# A helical minibinder against Clostridium ComK

## The starting design and how it sits

The target is the ComK protein from Clostridium, possibly just one domain of it, and the binder is a 69-residue miniprotein. Every structure and outcome described here is computed, and none has been measured.

Target sequence: MNHEYINKLQKGCAFVPCYLTGTGKVTKIYFKEGGYEYIKYSVDKIINDYCSINMRSIHSIKRICRSITGKKCITPLYIKEGVILIPIKTIKPFARGDKCIGYINIKFIEEVDFENNKVKLNNGSYINYLDSTETIKKRIGDCAIIDKSIENYYL

Starting binder sequence: MTRKERRKAFAKFIDAVLDVAAKMYFSLRKKNGGGKSSSARRFVRWLINFLAWLYFRFSKQLDKEEKKQ

Predicted complex (target, then binder):
């Protein structure tokens, strides 16, 4: 894992799947200060590497967050103080089995536009999503319960 | 009290209610031993989801007002 890649991950606030013609599956990384870049890795690899550079195991994070929320599958991911990644479906599957879930640091969400199905980031960027309003609100509730409980795991 | 101060006070109040609601939720979950969700547990979880959304909105509105200064 090279230094330039690590630096890009650390500057990132959202990681969404996309498909580039001629390249294949990539991840669009939105930066905290604005702008974005495409990286030739899956969202799952990006999130795993993001956990690793923060001295965390993705497996442990998923287990703890599932335990706290009582969910069996998709939950927000508490990485560290100030970094809770909310999962949001951002693309339609192009092929069967395609990963469609992006992850957004909730701290960097300025607003959710339910009429137009857009997440507005603090940096002025917009991310289109496909989840229902009810799902987004449930995911925010999951973030709250994780945030209120996580101190019991790290005290 | 100014409008900004009222919003800050309200957000603080919602956060405090969320603390209590979270403690109630985990107490009810512990009592059930991880089994089927009770009506009380489901209600408290619904309440947390509602309050979390309110807190999220008010916190983001406050952040916007601070930026415009």
């Amino acid at each position: 894992m090279n230094h330039e890649y690590i630096n890009k991950l650390q500057k990132g606030c959202a990681f969404v799947p996309c498909y580039l013609t001629g390249t294949g599956k990539v991840t669009k990384i939105y930066f905290k200060e604005g702008g974005y870049e495409y990286i030739k890795y899956s969202v799952d690899k990006i999130i795993n590497d993001y956990c690793s550079i923060n001295m965390r195991s993705i497996h442990s994070i998923k287990r703890i967050c599932r335990s706290i929320t009582g969910k069996k599958c998709i939950t927000p991911l508490y990485i560290k103080e100030g970094v809770i990644l909310i999962p949001i479906k951002t693309i339609k599957p192009f092929a069967r089995g395609d990963k469609c879930i992006g992850y957004i640091n909730i701290k960097f969400i300025e607003e959710v536009d339910f009429e137009n199905n857009k997440v507005k980031l603090n940096n002025g960027s917009y991310i289109n999503y496909l989840d229902s309003t009810e799902t987004i609100k449930k995911r925010i509730g999951d973030c709250a319960i994780i945030d209120k409980s996580i101190e019991n795991y790290y005290l | 009290m100014t409008r900004k101060e009222r919003r800050k006070a309200f957000a603080k109040f919602i956060d405090a209610v969320l603390d209590v609601a979270a403690k109630m939720y985990f107490s009810l979950r512990k009592k059930n031993g991880g089994g089927k969700s009770s009506s009380a547990r489901r209600f408290v979880r619904w309440l947390i989801n509602f309050l979390a959304w309110l807190y999220f909105r008010f916190s983001k509105q406050l952040d916007k007002e601070e930026k415009k200064q």

The binder lays two helices against the target. On helix 1, D15, D19 and A22 gather around target K148, Y25 and F26 meet target I145, and R29 hydrogen-bonds to the backbone of target S67 and I68. Helix 2 runs from R45 and I48, also beside target I145, through A52, W53 and F56 around target I140, to K60 and K64 near target E110.

Each round alters the incumbent, the best design so far, and is judged against it. All replacements are in the binder.

## Helix 1 beside target K148

Round 1 makes D19A, removing an aspartate that rests against target K148. For binding to the target, the replacement is predicted to be inconsequential, and it is not kept. Alanine still reaches K148, which suggests that this contact needs no negative charge.

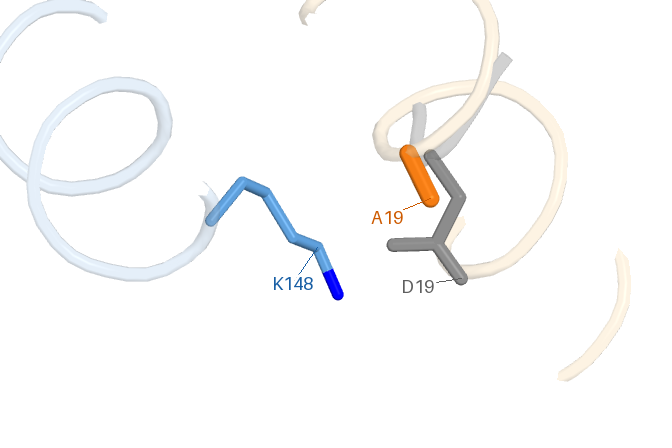
D19A beside target K148, with the old side chain gray, the new one orange and target residues blue. Dashes in these pictures mark polar contacts in a single prediction; some don't hold up in repeat predictions, and the text doesn't count them.

Round 2 combines L18K and A22K. L18 only grazes target K148, while A22 sits against it. Taken together, the replacements appear to strongly disfavor predicted binding. The model cannot place the binder with confidence. Two long, positive side chains beside a target lysine could cause both repulsion and crowding, though neither replacement is tested alone.

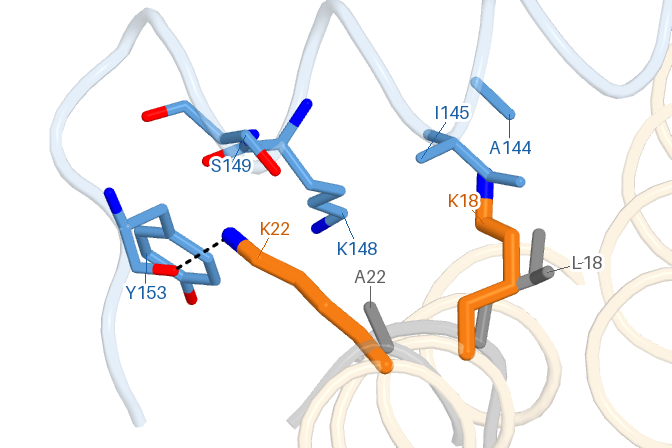
A22K and L18K with target A144, I145, K148, S149 and Y153.

Round 3 returns to the aspartate against target K148 with D19P. Binding is expected to fall far below that of the incumbent. No reliable bound arrangement emerges. Since alanine is tolerated here, the likely trouble is proline itself, which lacks a backbone amide hydrogen and disrupts helices.

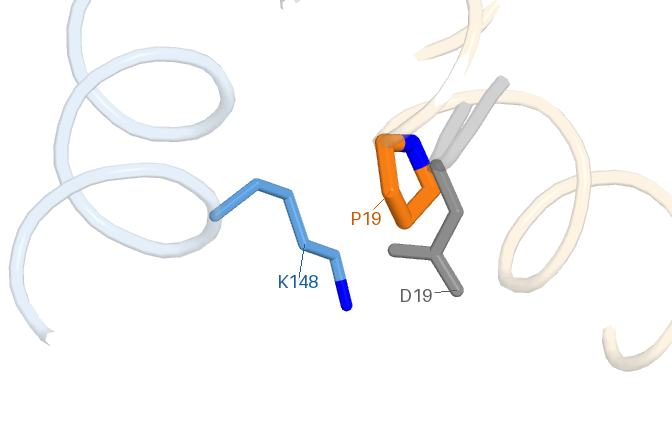
D19P next to target K148.

## Helix 2 and the target's charged residues

Round 4 pairs R45S with K60R. R45 forms a salt bridge with target D142, bonds to the T69 backbone and lies against I145, though close to the like charge of K71. K60 bonds to the backbone of target I106, K107 and I109 and touches I109 and E110. The pair is predicted to harm binding and is dropped. S45 holds no lasting contact, R60 keeps the bonds to I106 and I109, and binder Y25 picks up the T69 backbone. Losing the many contacts of R45 is a plausible cause, but the two effects are not separated.

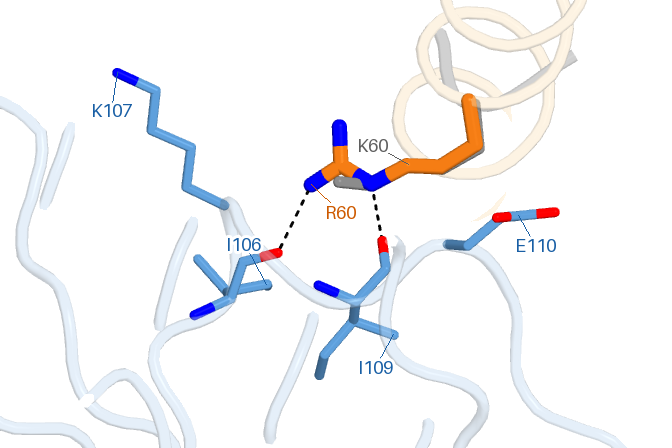
K60R with target I106, K107, I109 and E110.

Round 5 makes N49D, where the asparagine lightly brushes target K138, G141 and D142. Taken on its own, the replacement appears to favor predicted binding, and it enters the incumbent. D49 makes only light contact with target K137, K138 and G141, while binder R45 gains a hydrogen bond to the K138 backbone. A negative charge probably suits the two target lysines and may also help position R45.

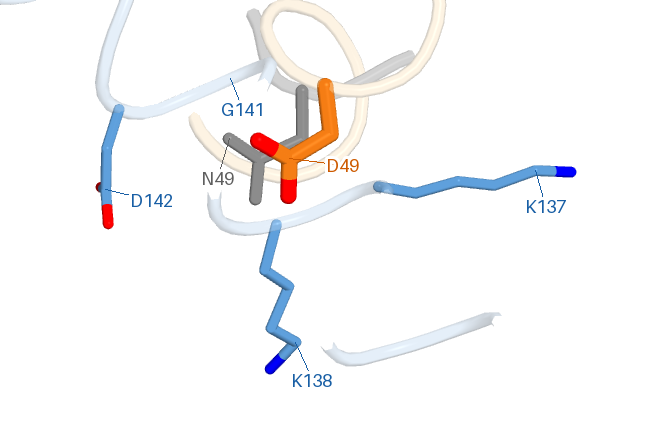
N49D among target K137, K138, G141 and D142.

Round 6 combines D19A, against target K148, with K60R, where the lysine bonds to the backbone of target I106, K107 and I109. Binding is expected to increase, and both replacements are carried forward. A19 retains K148, and R60 bonds to I106 and I109 while leaning on target E110. Binder F26 loses touch with target I145 and S149. The earlier neutrality of D19A points toward the arginine, whose broad tip suits backbone carbonyls, but neither replacement is isolated in this background.

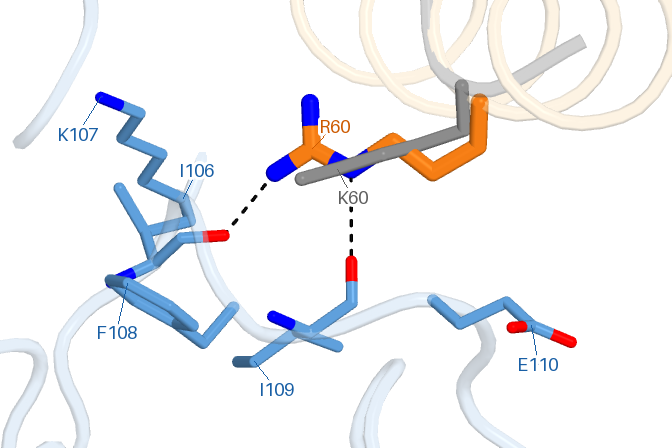
K60R along target I106, K107, F108, I109 and E110.

Round 7 makes D49A, removing the carboxylate that skims target K137, K138 and G141. The replacement is predicted to be very harmful to binding. Alanine skims the same residues, but binder R45 trades its bond to the target K138 backbone for one to T69. With aspartate outperforming both asparagine and alanine, charge seems to matter more here than close contact.

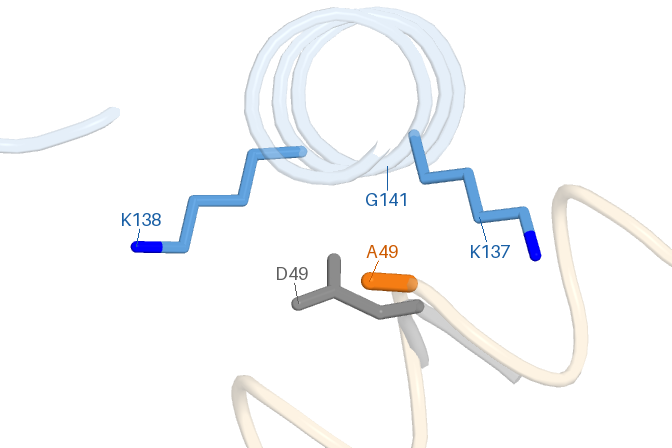
D49A near target K137, K138 and G141.

## The hydrophobic patch and target E110

Round 8 shrinks two aromatics with W53A and F56V. W53 covers target F114, K137 and I140, and F56 covers target I106, I109, V112 and I140. Together, the replacements appear to weigh heavily against predicted binding. The complex can no longer be modelled with confidence. The small side chains probably leave the hydrophobic patch unfilled, although their separate shares are unknown.

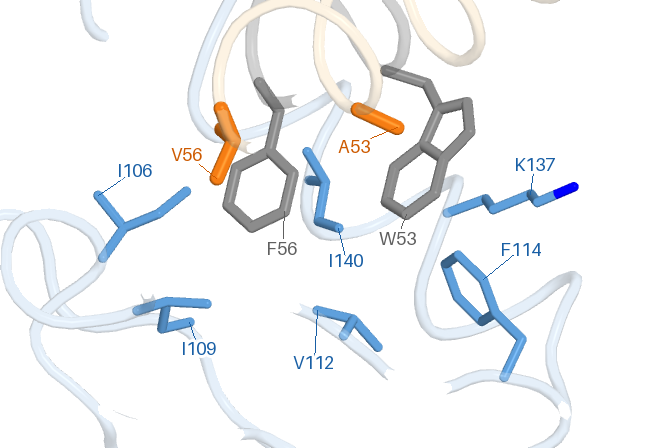
F56V and W53A over target I106, I109, V112, F114, K137 and I140.

Round 9 makes K64R, at a lysine that forms salt bridges with target E110 and E111. Binding is expected to stay about level, so the incumbent stands. Arginine keeps the bridge to E110 and loses the one to E111. Either positive side chain seems adequate beside this acidic pair.

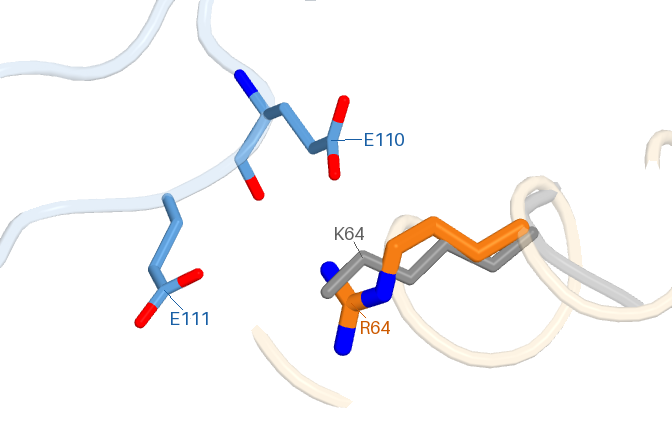
K64R beside target E110 and E111.

Round 10 makes W53M, replacing the ring that lies on target F114, K137 and I140. The predicted effect on binding is negligible, and tryptophan stays. Methionine reaches all three residues, though binder F56 slips off I140. A long hydrophobic side chain apparently suffices without being aromatic.

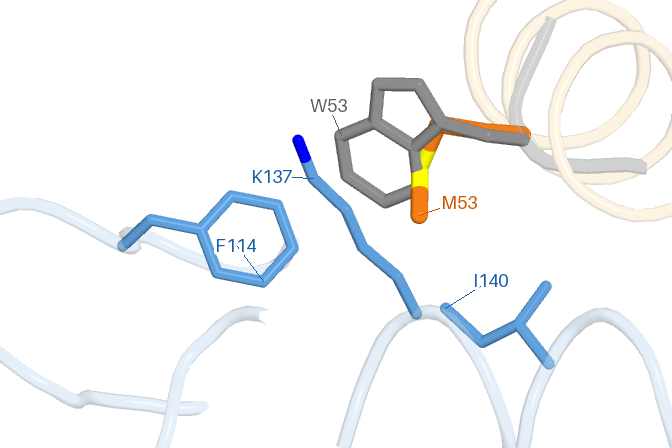
W53M against target F114, K137 and I140.

## Around target K148, I140 and the I106–E110 stretch

Round 11 makes L18F, at a leucine in glancing contact with target A144 and K148. By itself, it appears to strongly disfavor predicted binding. The ring settles against K148, binder A19 and A22 both lose that residue, and binder R29 gains a bond to the target T69 backbone. The added bulk may lever helix 1 out of its close fit.

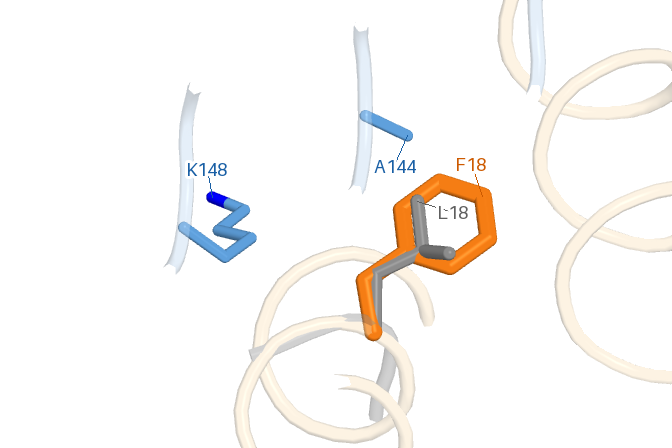
L18F with target A144 and K148.

Round 12 makes R60L, removing the arginine that bonds to the backbone of target I106 and I109 and rests on E110. Binding is expected to drop sharply. Leucine keeps only the E110 contact, and a new bond from binder R29 to the target T69 backbone does not make up the difference. The likely cost is the loss of hydrogen-bond donors and positive charge.

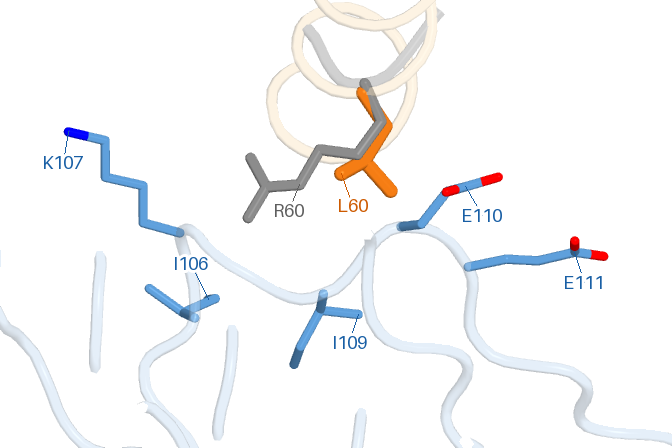
R60L with target I106, K107, I109, E110 and E111.

Round 13 enlarges A52, which sits against target I140, with A52L. The replacement is predicted to be severely harmful to binding. The model finds no convincing placement for the binder. Helix 2 probably comes too close to the target here to admit a leucine.

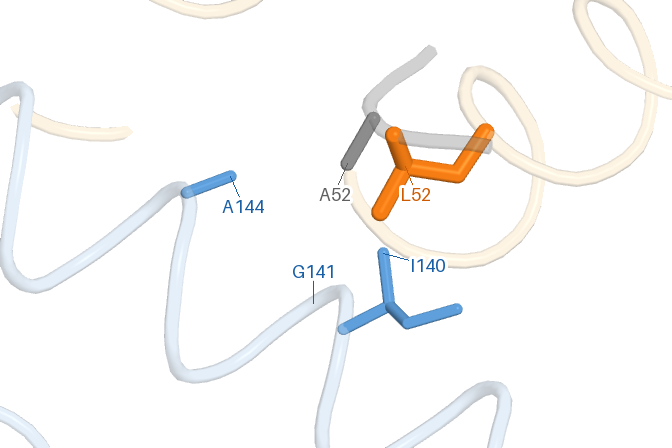
A52L facing target I140, G141 and A144.

Round 14 tries R60M, again at the arginine bonded to the backbone of target I106 and I109. On its own, it appears to count strongly against predicted binding. Methionine touches target I109 and E110 but makes neither hydrogen bond. Read alongside leucine, this suggests that reach and hydrophobic contact cannot substitute for a charged, hydrogen-bonding tip.

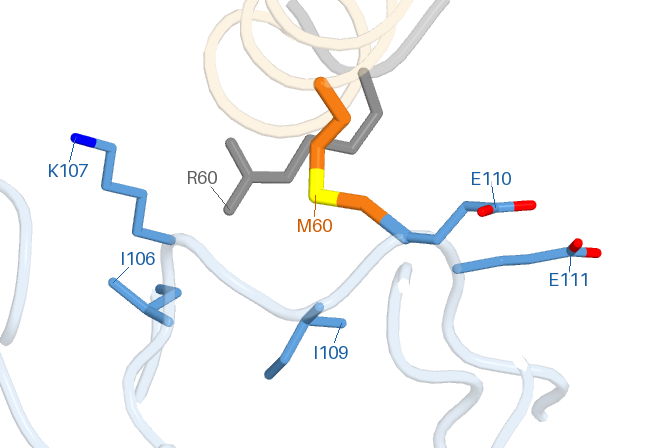
R60M with target I106, K107, I109, E110 and E111.

## The target I68 edge and the binder's C-terminal end

Round 15 makes F26Q, where the ring now touches only target I68. Binding is expected to increase, and Q26 joins the incumbent. Glutamine hydrogen-bonds to the I68 backbone and to target S149. Elsewhere, binder D49 forms a salt bridge with target K138, binder R45 sits near that same positive charge, and binder F56 loses target I140. The amide probably satisfies polar groups that phenylalanine could not.

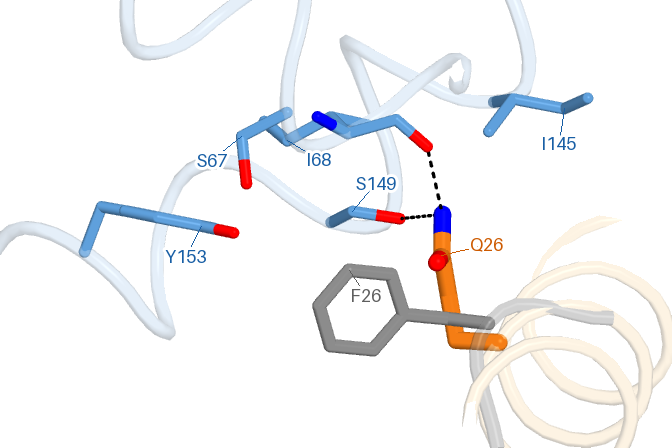
F26Q among target S67, I68, I145, S149 and Y153.

Round 16 combines Y25F and D63R. Y25 lies against target I145, and D63 has no persistent partner on the target. The pair is predicted to make little difference to binding and is set aside. F25 retains I145, R63 bonds to the target K107 backbone, and binder F56 regains target I140. The contacts do not explain why these additions bring no gain.

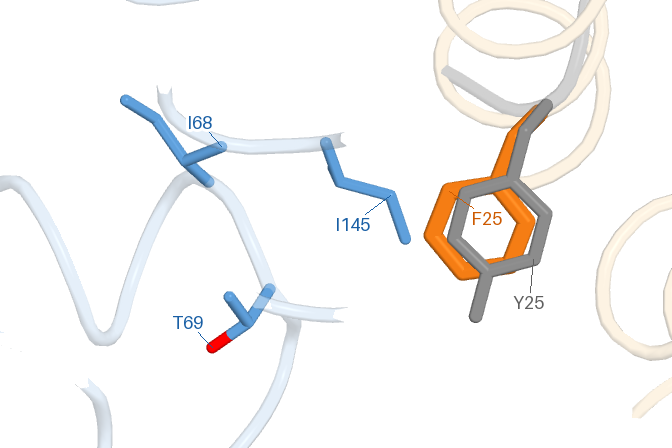
Y25F with target I68, T69 and I145.

Round 17 pairs F50G with K67R. F50 makes no regular target contact, and K67 just reaches target N122. Together they appear neutral for predicted binding, and neither is kept. G50 stays clear of the target, while R67 forms a salt bridge with target E110 and rests on N122. Binder F56 regains target I140, and binder K64 comes near the like charge of target K120. Position 50 seems to lie outside the interface.

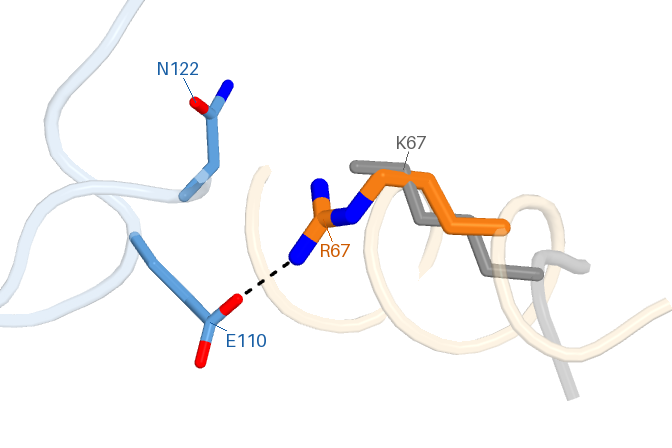
K67R near target E110 and N122.

Round 18 makes K67R alone, at the lysine that grazes target N122. Binding is expected to remain about level with the incumbent, which is retained. The E110 bridge, the N122 contact and the return of binder F56 to target I140 all recur. The bridge may add little because binder K64 already pairs with E110.

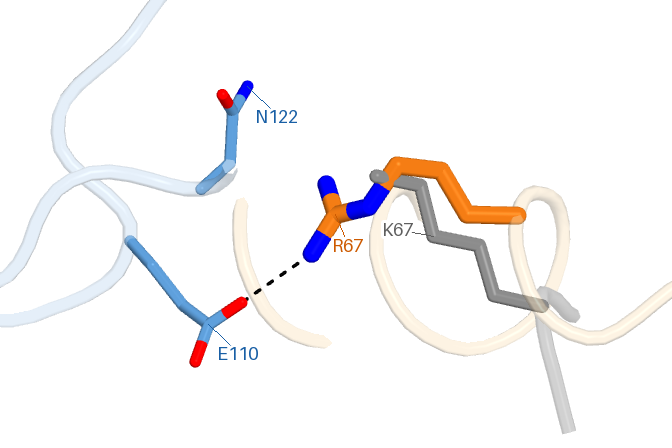
K67R with target E110 and N122.

Round 19 makes Y25F alone, at the tyrosine against target I145. The replacement is predicted to be inconsequential for binding, and tyrosine remains. Phenylalanine keeps the same contact, so the hydroxyl seems dispensable.

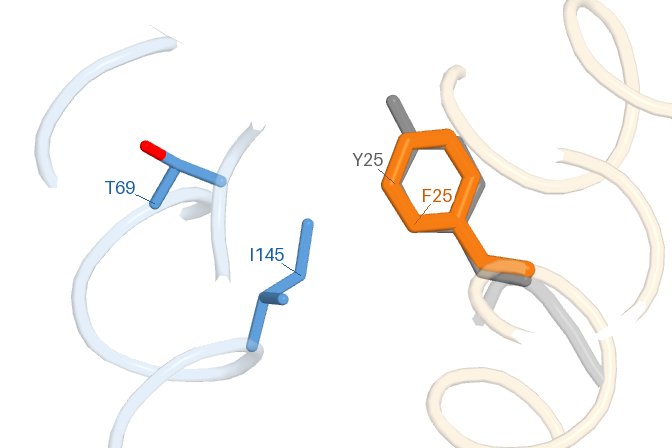
Y25F beside target T69 and I145.

## The resulting complex

The best design is the incumbent from round 15, carrying D19A, F26Q, N49D and K60R. It is predicted to bind far better than the starting design, and its interface is modelled with confidence.

Final binder sequence: MTRKERRKAFAKFIDAVLAVAAKMYQSLRKKNGGGKSSSARRFVRWLIDFLAWLYFRFSRQLDKEEKKQ

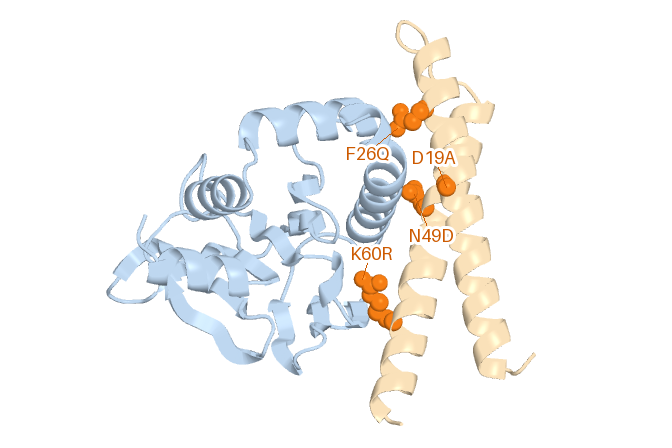
The whole final complex, with the target pale blue, the binder pale orange and side chains that differ from the start as orange spheres.

## What this target wants from a binder

The predictions favor large hydrophobic side chains over the patch formed by target I106, I109, V112, F114 and I140. Binder F56 and either tryptophan or methionine at 53 serve there, with a small alanine at 52. Either tyrosine or phenylalanine at 25 covers target I145.

Around that patch, they favor specific polar partners. Binder position 60 needs a positive hydrogen-bond donor for the backbone of target I106 and I109, with arginine in the best design. Aspartate at 49 suits target K138, and glutamine at 26 links target I68 and S149. Binder R45 looks worth keeping for target D142, and either lysine or arginine at 64 suits target E110. Binder D15, R29 and I48 also hold contacts in the final model but are never varied.

The predictions argue against added bulk at binder 18 or 52, paired lysines at 18 and 22, proline at 19, shrinking 53 and 56 together, removing the charge at 49, and hydrophobic side chains at 60. Extra contacts from binder positions 63 and 67 bring no clear predicted gain.